The binder covers a patch of a DUF4358 domain-containing protein from Paenibacillus, where a short loop lies beside a largely helical stretch carrying charged side chains and a tyrosine. The binder is an antibody Fv, made of heavy-chain and light-chain variable domains. All structures and outcomes here come from computer prediction, not from measurement.

Target sequence: MYDLGTEQVEDFLVYTASSNVRADEIVVIKVKDESQIDSVKASIARRIDAQAVKFKDYRPDEYALLEKHVLKVKSHYVLFAVSADAEQIEKAFDEALK

Starting antibody: VH: QVQLVQSGAEVKKPGASVKVSCKASGYTSTYGAISWVRQAPGQGLEWMGVIFPDGDTSYAQKLQGRVTMTTDTSTSTAYMELRSLRSDDTAVYYCARYIEDKGLVWGQGTTVTVSS VL: DIQMTQSPSSLSASVGDRVTITCRASEDIRKAVSWYQQKPGKAPKLLIYAASKLQTGVPSRFSGSGSGTDFTLTISSLQPEDFATYYCQQRYGSDTFGQGTKLEIK

Computed backbone of the complex, before any changes:
Amino acid sequence: MYDLGTEQVEDFLVYTASSNVRADEIVVIKVKDESQIDSVKASIARRIDAQAVKFKDYRPDEYALLEKHVLKVKSHYVLFAVSADAEQIEKAFDEALK
Amino acid sequence: QVQLVQSGAEVKKPGASVKVSCKASGYTSTYGAISWVRQAPGQGLEWMGVIFPDGDTSYAQKLQGRVTMTTDTSTSTAYMELRSLRSDDTAVYYCARYIEDKGLVWGQGTTVTVSS
Amino acid sequence: DIQMTQSPSSLSASVGDRVTITCRASEDIRKAVSWYQQKPGKAPKLLIYAASKLQTGVPSRFSGSGSGTDFTLTISSLQPEDFATYYCQQRYGSDTFGQGTKLEIK
Repeated sequence: MYDLGTEQVEDFLVYTASSNVRADEIVVIKVKDESQIDSVKASIARRIDAQAVKFKDYRPDEYALLEKHVLKVKSHYVLFAVSADAEQIEKAFDEALK
Repeated sequence: QVQLVQSGAEVKKPGASVKVSCKASGYTSTYGAISWVRQAPGQGLEWMGVIFPDGDTSYAQKLQGRVTMTTDTSTSTAYMELRSLRSDDTAVYYCARYIEDKGLVWGQGTTVTVSS
Repeated sequence: DIQMTQSPSSLSASVGDRVTITCRASEDIRKAVSWYQQKPGKAPKLLIYAASKLQTGVPSRFSGSGSGTDFTLTISSLQPEDFATYYCQQRYGSDTFGQGTKLEIK
């Protein structure tokens, strides 16, 4: 799913839908070093591309949800959220990292 | 202009297997998700499953364990195999594919009759 | 699997009538509903997706609405070619269909 080694990542949380026919996904990754942020963002971009291929010609609304994703970096943390509630998730992420 | 052409009608005995093909013809983006839907005589539509471009699948719970969906990218053909056939598997089997700028395109249907 | 309960099972109407067909999901499926038209011996044809979005090439007399668990297909002025069976389908989980509504000429 994500091509990231344990040497780049200190901790992570991944939530995906229970079925592969939905695009819902929430990922929080804490990197060991801020120099790893670009590598993490590149892995997320590849995930987005893979999911786009899957949903573009299957479920247009899931594809639209994927296109409206939140990708946010703060300190050593990267948030990636595909959800109808992505704005609320982003706000919670921001509040947790004050 | 894309059409989905399915294999011809089949008559099978209970316990046998059937493999229905669905070939895209015309100009196609080579790989999209392909859904399979069946319809028993006089009955409504029943979703069977979907196969994604990466080969991942999702099957209807009722059919889990009896159905296998595959693709052959070199021939632009999708396959649906249903095993351990029963008389209530008698139906018309459709493939369907969402095609960018064309919407959802259905095959012509394949009649499978299961009788002793 | 999510169940879709469709009403009515059959309906008689005349050309020019406005008809409404409803579909109820067993759980909140947001707007993940498609509507199909099927004529005898033919494959289904997609009319509406995402509850309210009209498929390309479908006449504007077809419209869809709803969110959550309750969804509606409306045909504003029936034409002779609209006599068919109509199905809703949820697109949130395992793509289950409603049982169909047969629309017949009165």

Residues are numbered sequentially along each chain, not by an antibody scheme. At the start, heavy-chain CDR-H2 reaches target N20, V21, V53, K54 and Y58, while light-chain CDR-L3 meets target R22, Y58 and R59. Each variant is compared with the reference, the best design up to that point, which is initially the starting antibody.

The first variant swaps S to M at light-chain position 94, in CDR-L3, where the serine has no steady contact with the target. The modelled interaction gets stronger, and this becomes the reference. Methionine grazes target S19 and V21, so a larger nonpolar side chain may help cover that loop. The gain comes despite heavy-chain F52 losing touch with target V21 and light-chain D95 losing its hydrogen bond to target Y58.

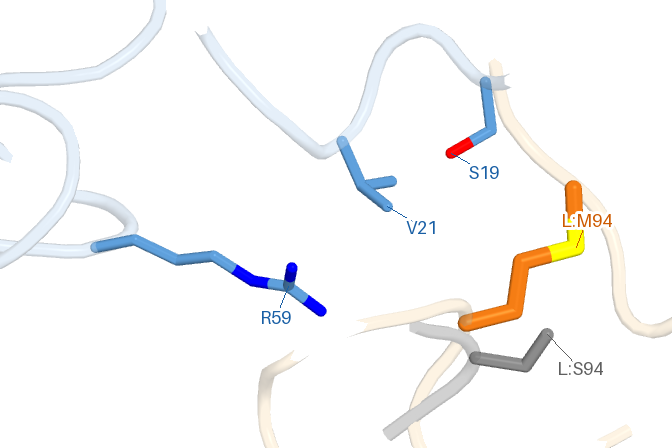
Light-chain S to M at position 94 near target S19, V21 and R59, with the old side chain gray, the new one orange and target residues blue. Only one of the repeated predictions is pictured each time, with dashes for its possible hydrogen bonds; only those that persist from model to model count as bonds in the text.

In CDR-H2, heavy-chain F52 rests against target K54 and Y58, and the next swap is F to N at that position. This is a far poorer predicted binder and is set aside. The model cannot place it on the target reliably, so there are no new contacts to read. A small polar amide probably cannot replace the broad surface that a ring offers to a tyrosine and to the carbon chain of a lysine.

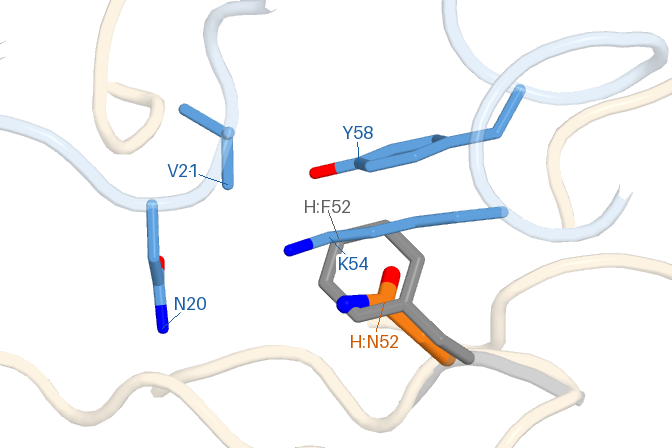
Heavy-chain F to N at position 52, with target N20, V21, K54 and Y58.

Two swaps now come together: D to E at heavy-chain position 56 and M to P at light-chain position 94. The aspartate, in CDR-H2, hydrogen-bonds to target N20 and forms a salt bridge with target K54; the methionine only brushes target S19 and V21. Predicted binding improves, and both swaps enter the reference. Glutamate keeps the aspartate's interactions and, being a carbon longer, also lies against N20. Proline sits more closely on S19 and V21, and its ring may steady CDR-L3. Either swap could account for the gain.

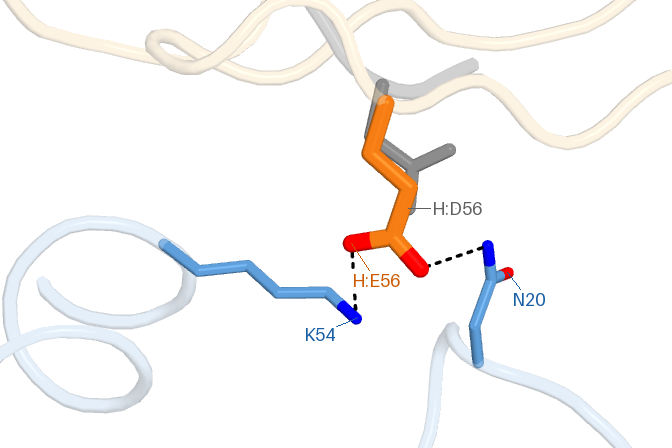
Heavy-chain D to E at position 56, with target N20 and K54.

The following variant combines K to S at light-chain position 53 with P to M at light-chain position 94. The lysine, in CDR-L2, makes no lasting target contact, while the proline lies on target S19 and V21. The modelled interaction weakens, so the reference stands. Serine makes no steady contact either, and methionine holds V21 but not S19. That makes position 94 the likelier cause, though the swaps are not separated.

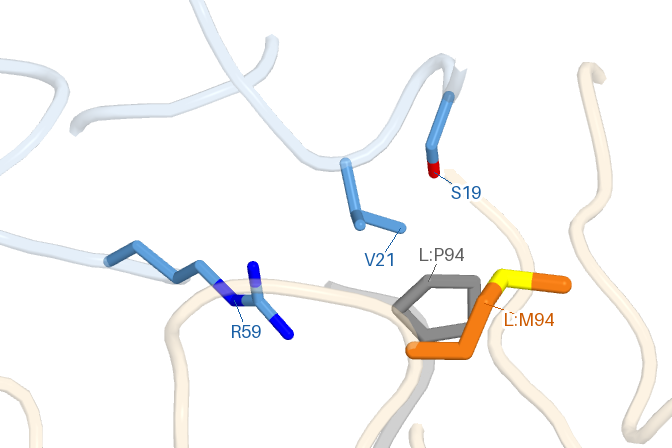
Light-chain P to M at position 94, with target S19, V21 and R59.

P to M at light-chain position 94 is next paired with Y to R at light-chain position 92. Beside the proline's contacts with target S19 and V21, this CDR-L3 tyrosine lies against target R22 and hydrogen-bonds to it, while also making a backbone hydrogen bond to target R59. The pair gives a much poorer predicted binder and is dropped. Arginine keeps the packing and the backbone bond but puts a positive charge next to R22. Methionine again misses S19, and light-chain R30 loses a salt bridge to target E62. The fall is steeper than in the previous methionine variant, which suggests charge repulsion adds to the cost.

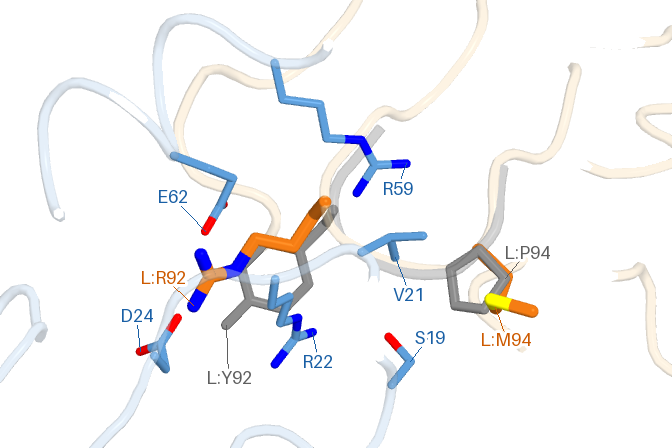
Light-chain Y to R at position 92 and P to M at position 94, with target S19, V21, R22, D24, R59 and E62.

Heavy-chain position 102, in CDR-H3, goes from K to H. The lysine has no steady partner on the target. Predicted binding stays about level, and the reference is unchanged. Histidine finds no steady partner either, consistent with a position that contributes little in this design.

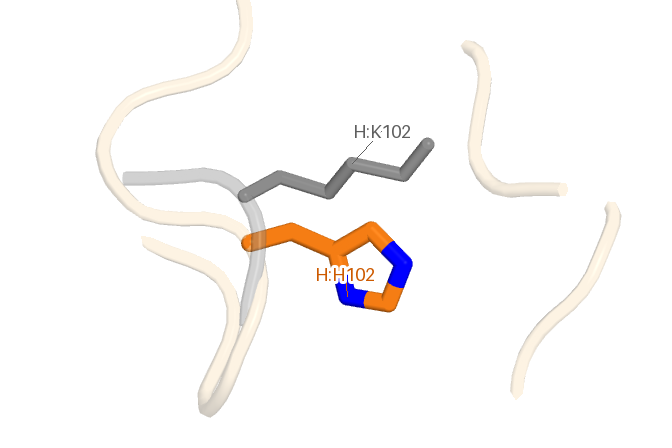
Heavy-chain K to H at position 102, with no target residue close enough to be drawn.

The next swap is R to Y at light-chain position 91, in CDR-L3. The arginine hydrogen-bonds to the backbone of target Y58, makes a backbone hydrogen bond to target R59, and lies against R59 despite their shared positive charge. The result is a poorer predicted binder, which is not kept. Tyrosine preserves the packing and backbone bond with R59 and adds a hydrogen bond to target D61, but loses the bond to Y58. Light-chain R30 and Y92 also lose their polar links to target E62 and R22, respectively. Removing a like-charge pair apparently does not repay these losses.

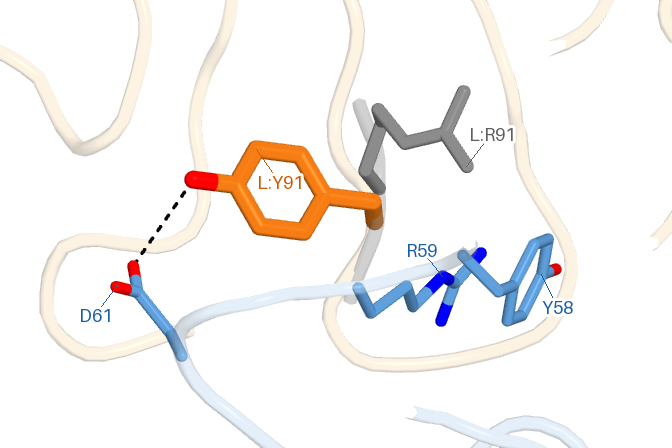
Light-chain R to Y at position 91, with target Y58, R59 and D61.

Another variant makes R to K at light-chain position 91 and S to D at heavy-chain position 58. The arginine engages target Y58 and R59 as before, and the CDR-H2 serine hydrogen-bonds to target N20. Here the modelled interaction gets weaker, and neither swap is retained. Lysine remains close in charge and position to R59 but loses the packing against it and the bond to the Y58 backbone. Aspartate instead bonds to target S19 and touches V21, while heavy-chain E56 loses its hydrogen bond to N20. The blame cannot be divided, but both replacements of light-chain R91 lose the Y58 bond, hinting that arginine's reach and hydrogen-bonding group matter beyond its charge.

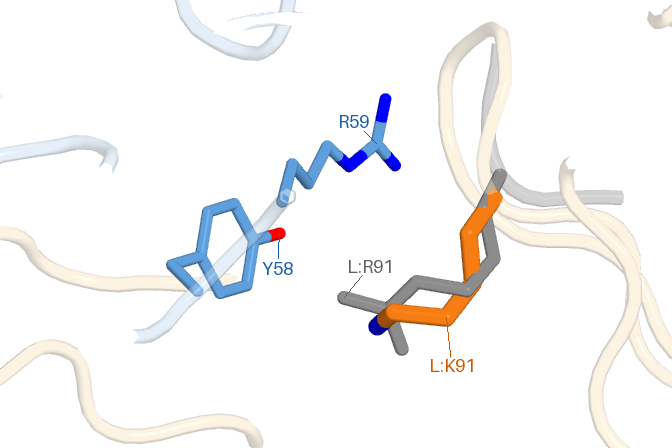
Light-chain R to K at position 91, with target Y58 and R59.

In CDR-H1, G to D at heavy-chain position 32 is combined with S to R at heavy-chain position 35. The glycine has no steady target contact, and the serine just reaches target Y58. Predicted binding declines, leaving the reference in place. Arginine lies on Y58 and hydrogen-bonds to the backbone of target D57, but the new aspartate brings a negative charge near D57. Heavy-chain S58 also loses target N20, and light-chain P94 loses target V21. Repulsion or crowding could be responsible; added contacts alone do not ensure a gain.

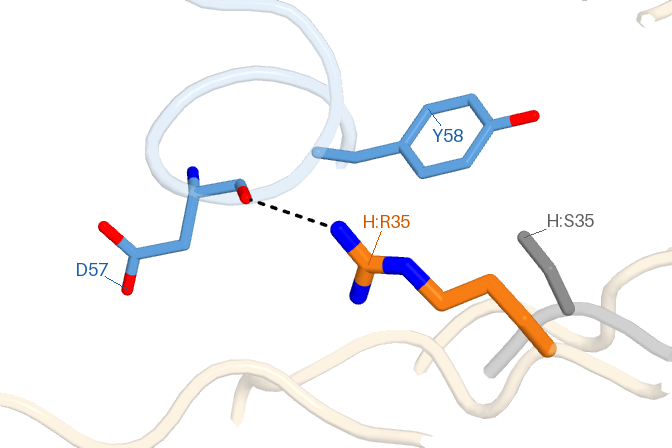
Heavy-chain S to R at position 35, with target D57 and Y58.

Next come D to Q at heavy-chain position 54, in CDR-H2, and K to H at heavy-chain position 102. Neither original residue touches the target steadily. This variant is a better predicted binder and becomes the reference, with both swaps. Glutamine settles against target V53, while histidine still has no steady contact. Since the histidine alone made little difference, glutamine is the probable source of the gain: a longer, neutral side chain should suit a nonpolar valine better than a short acid does.

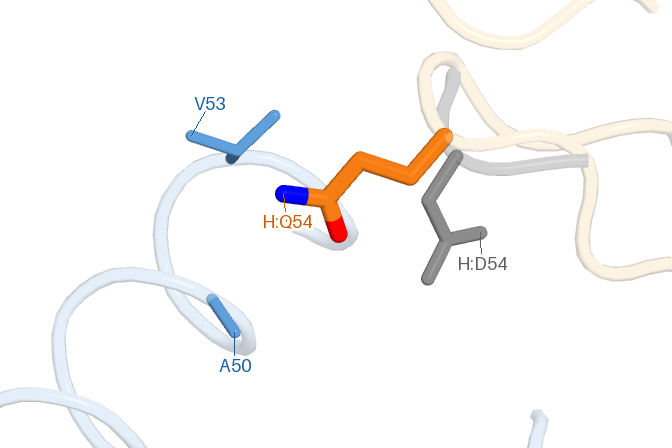
Heavy-chain D to Q at position 54, with target A50 and V53.

Y to K at heavy-chain position 98 is then tried with D to W at light-chain position 95. The CDR-H3 tyrosine rests on target D57, and the CDR-L3 aspartate forms a salt bridge with target R59. The modelled interaction becomes far weaker, and the variant is discarded. No dependable bound arrangement emerges. Losing the ring, losing the salt bridge or having to accommodate a bulky tryptophan could each be the cause.

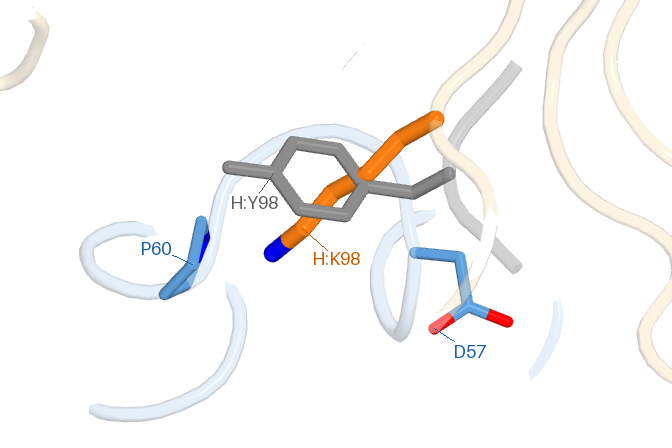
Heavy-chain Y to K at position 98, with target D57 and P60.

At light-chain position 92, the swap is Y to F. In the current reference, the tyrosine lies against target R22 and makes a backbone hydrogen bond to target R59. Predicted binding is essentially unchanged, so tyrosine stays. Phenylalanine reproduces both contacts, suggesting that the ring, which can lie flat against an arginine, is the useful part and the hydroxyl is dispensable.

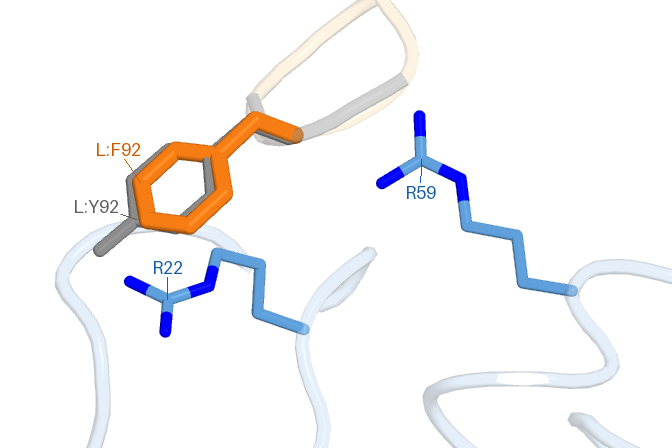
Light-chain Y to F at position 92, with target R22 and R59.

Heavy-chain position 29, in CDR-H1, is swapped from S to F. The serine makes no steady contact with the target. The modelled interaction strengthens, giving a new reference. Phenylalanine has no steady target contact either, so direct contacts do not explain the gain. Elsewhere, heavy-chain Y98 now lies on target Y58 and heavy-chain H102 on target P60, while heavy-chain Q54 leaves target V53. The ring may act within the antibody, shifting how the loops are presented.

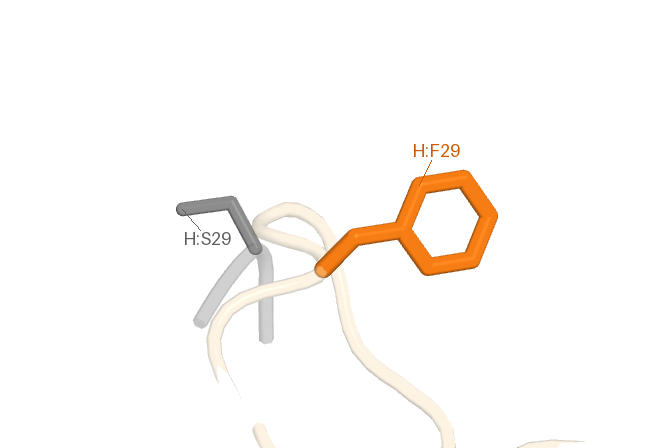
Heavy-chain S to F at position 29, with no target residue near enough to be shown.

A single swap, P to S at light-chain position 94, replaces the proline lying on target S19 and V21 with the starting residue. Predicted binding falls sharply, and proline is kept. Serine only skims those residues, and the heavy-chain Y98 and H102 contacts with target Y58 and P60 disappear. This isolates the value of proline over serine, probably a combination of close packing and a stiffer loop.

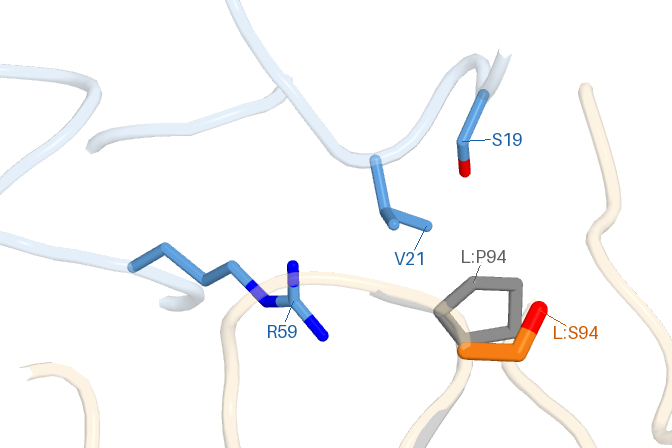
Light-chain P to S at position 94, with target S19, V21 and R59.

Heavy-chain position 52 goes from F to L, replacing the ring that rests on target K54 and Y58. This makes a poorer predicted binder, and phenylalanine stays. Leucine touches the same residues, so the identity of the contacts does not explain the loss. The drop is milder than with asparagine, which suggests that nonpolar bulk helps and a flat aromatic face fits better still.

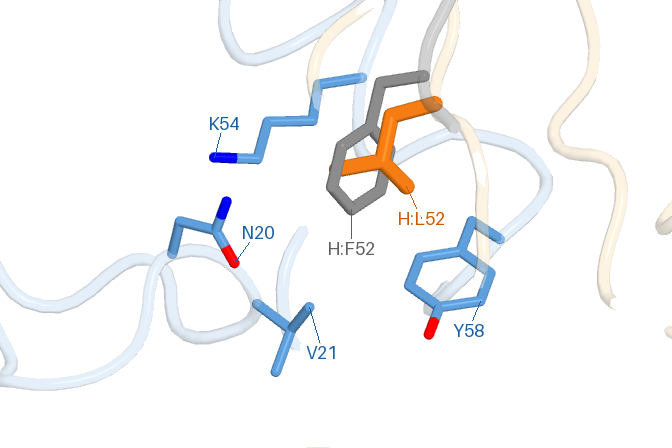
Heavy-chain F to L at position 52, beside target N20, V21, K54 and Y58.

The best design overall is the reference reached with the swap at heavy-chain position 29, and it is a far better predicted binder than the start, with a confidently modelled interface. Its heavy-chain swaps are S to F at position 29, D to Q at 54, D to E at 56 and K to H at 102. Its light-chain swap is S to P at position 94.

Final antibody: VH: QVQLVQSGAEVKKPGASVKVSCKASGYTFTYGAISWVRQAPGQGLEWMGVIFPQGETSYAQKLQGRVTMTTDTSTSTAYMELRSLRSDDTAVYYCARYIEDHGLVWGQGTTVTVSS VL: DIQMTQSPSSLSASVGDRVTITCRASEDIRKAVSWYQQKPGKAPKLLIYAASKLQTGVPSRFSGSGSGTDFTLTISSLQPEDFATYYCQQRYGPDTFGQGTKLEIK

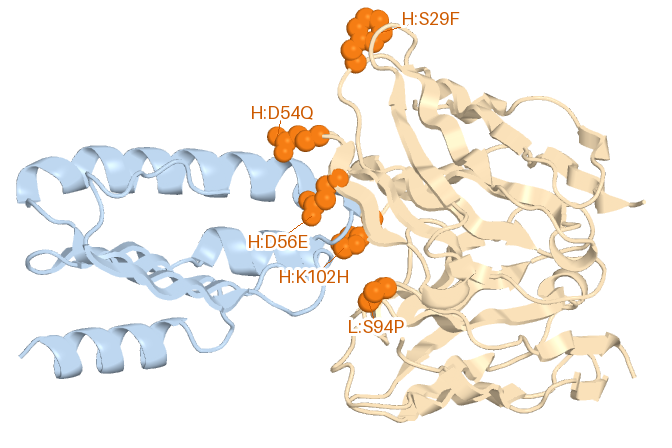
The whole final complex, with the target pale blue, the binder pale orange and side chains that differ from the start as orange spheres.

Against this target, the predictions favor enclosing Y58 with nonpolar and aromatic side chains, here heavy-chain A33, V50, F52 and Y98, with a ring preferred at 52. Around target R59, they favor arginine at light-chain 91, backbone hydrogen bonds from CDR-L3 and, less certainly, an acid at light-chain 95. The target loop is best served by proline at light-chain 94 against S19 and V21, an aromatic ring at light-chain 92 against R22, and an acid at heavy-chain 56 linking N20 and K54. Neutral glutamine at heavy-chain 54 appears to suit the helix near target A50 and V53, and phenylalanine at heavy-chain 29 seems to help indirectly.

The predictions disfavor a small polar residue at heavy-chain 52, serine at light-chain 94, and giving up the light-chain R91 bond to the target Y58 backbone. More tentatively, since these swaps came in pairs, they argue against adding positive charge beside target R22 or negative charge beside target D57.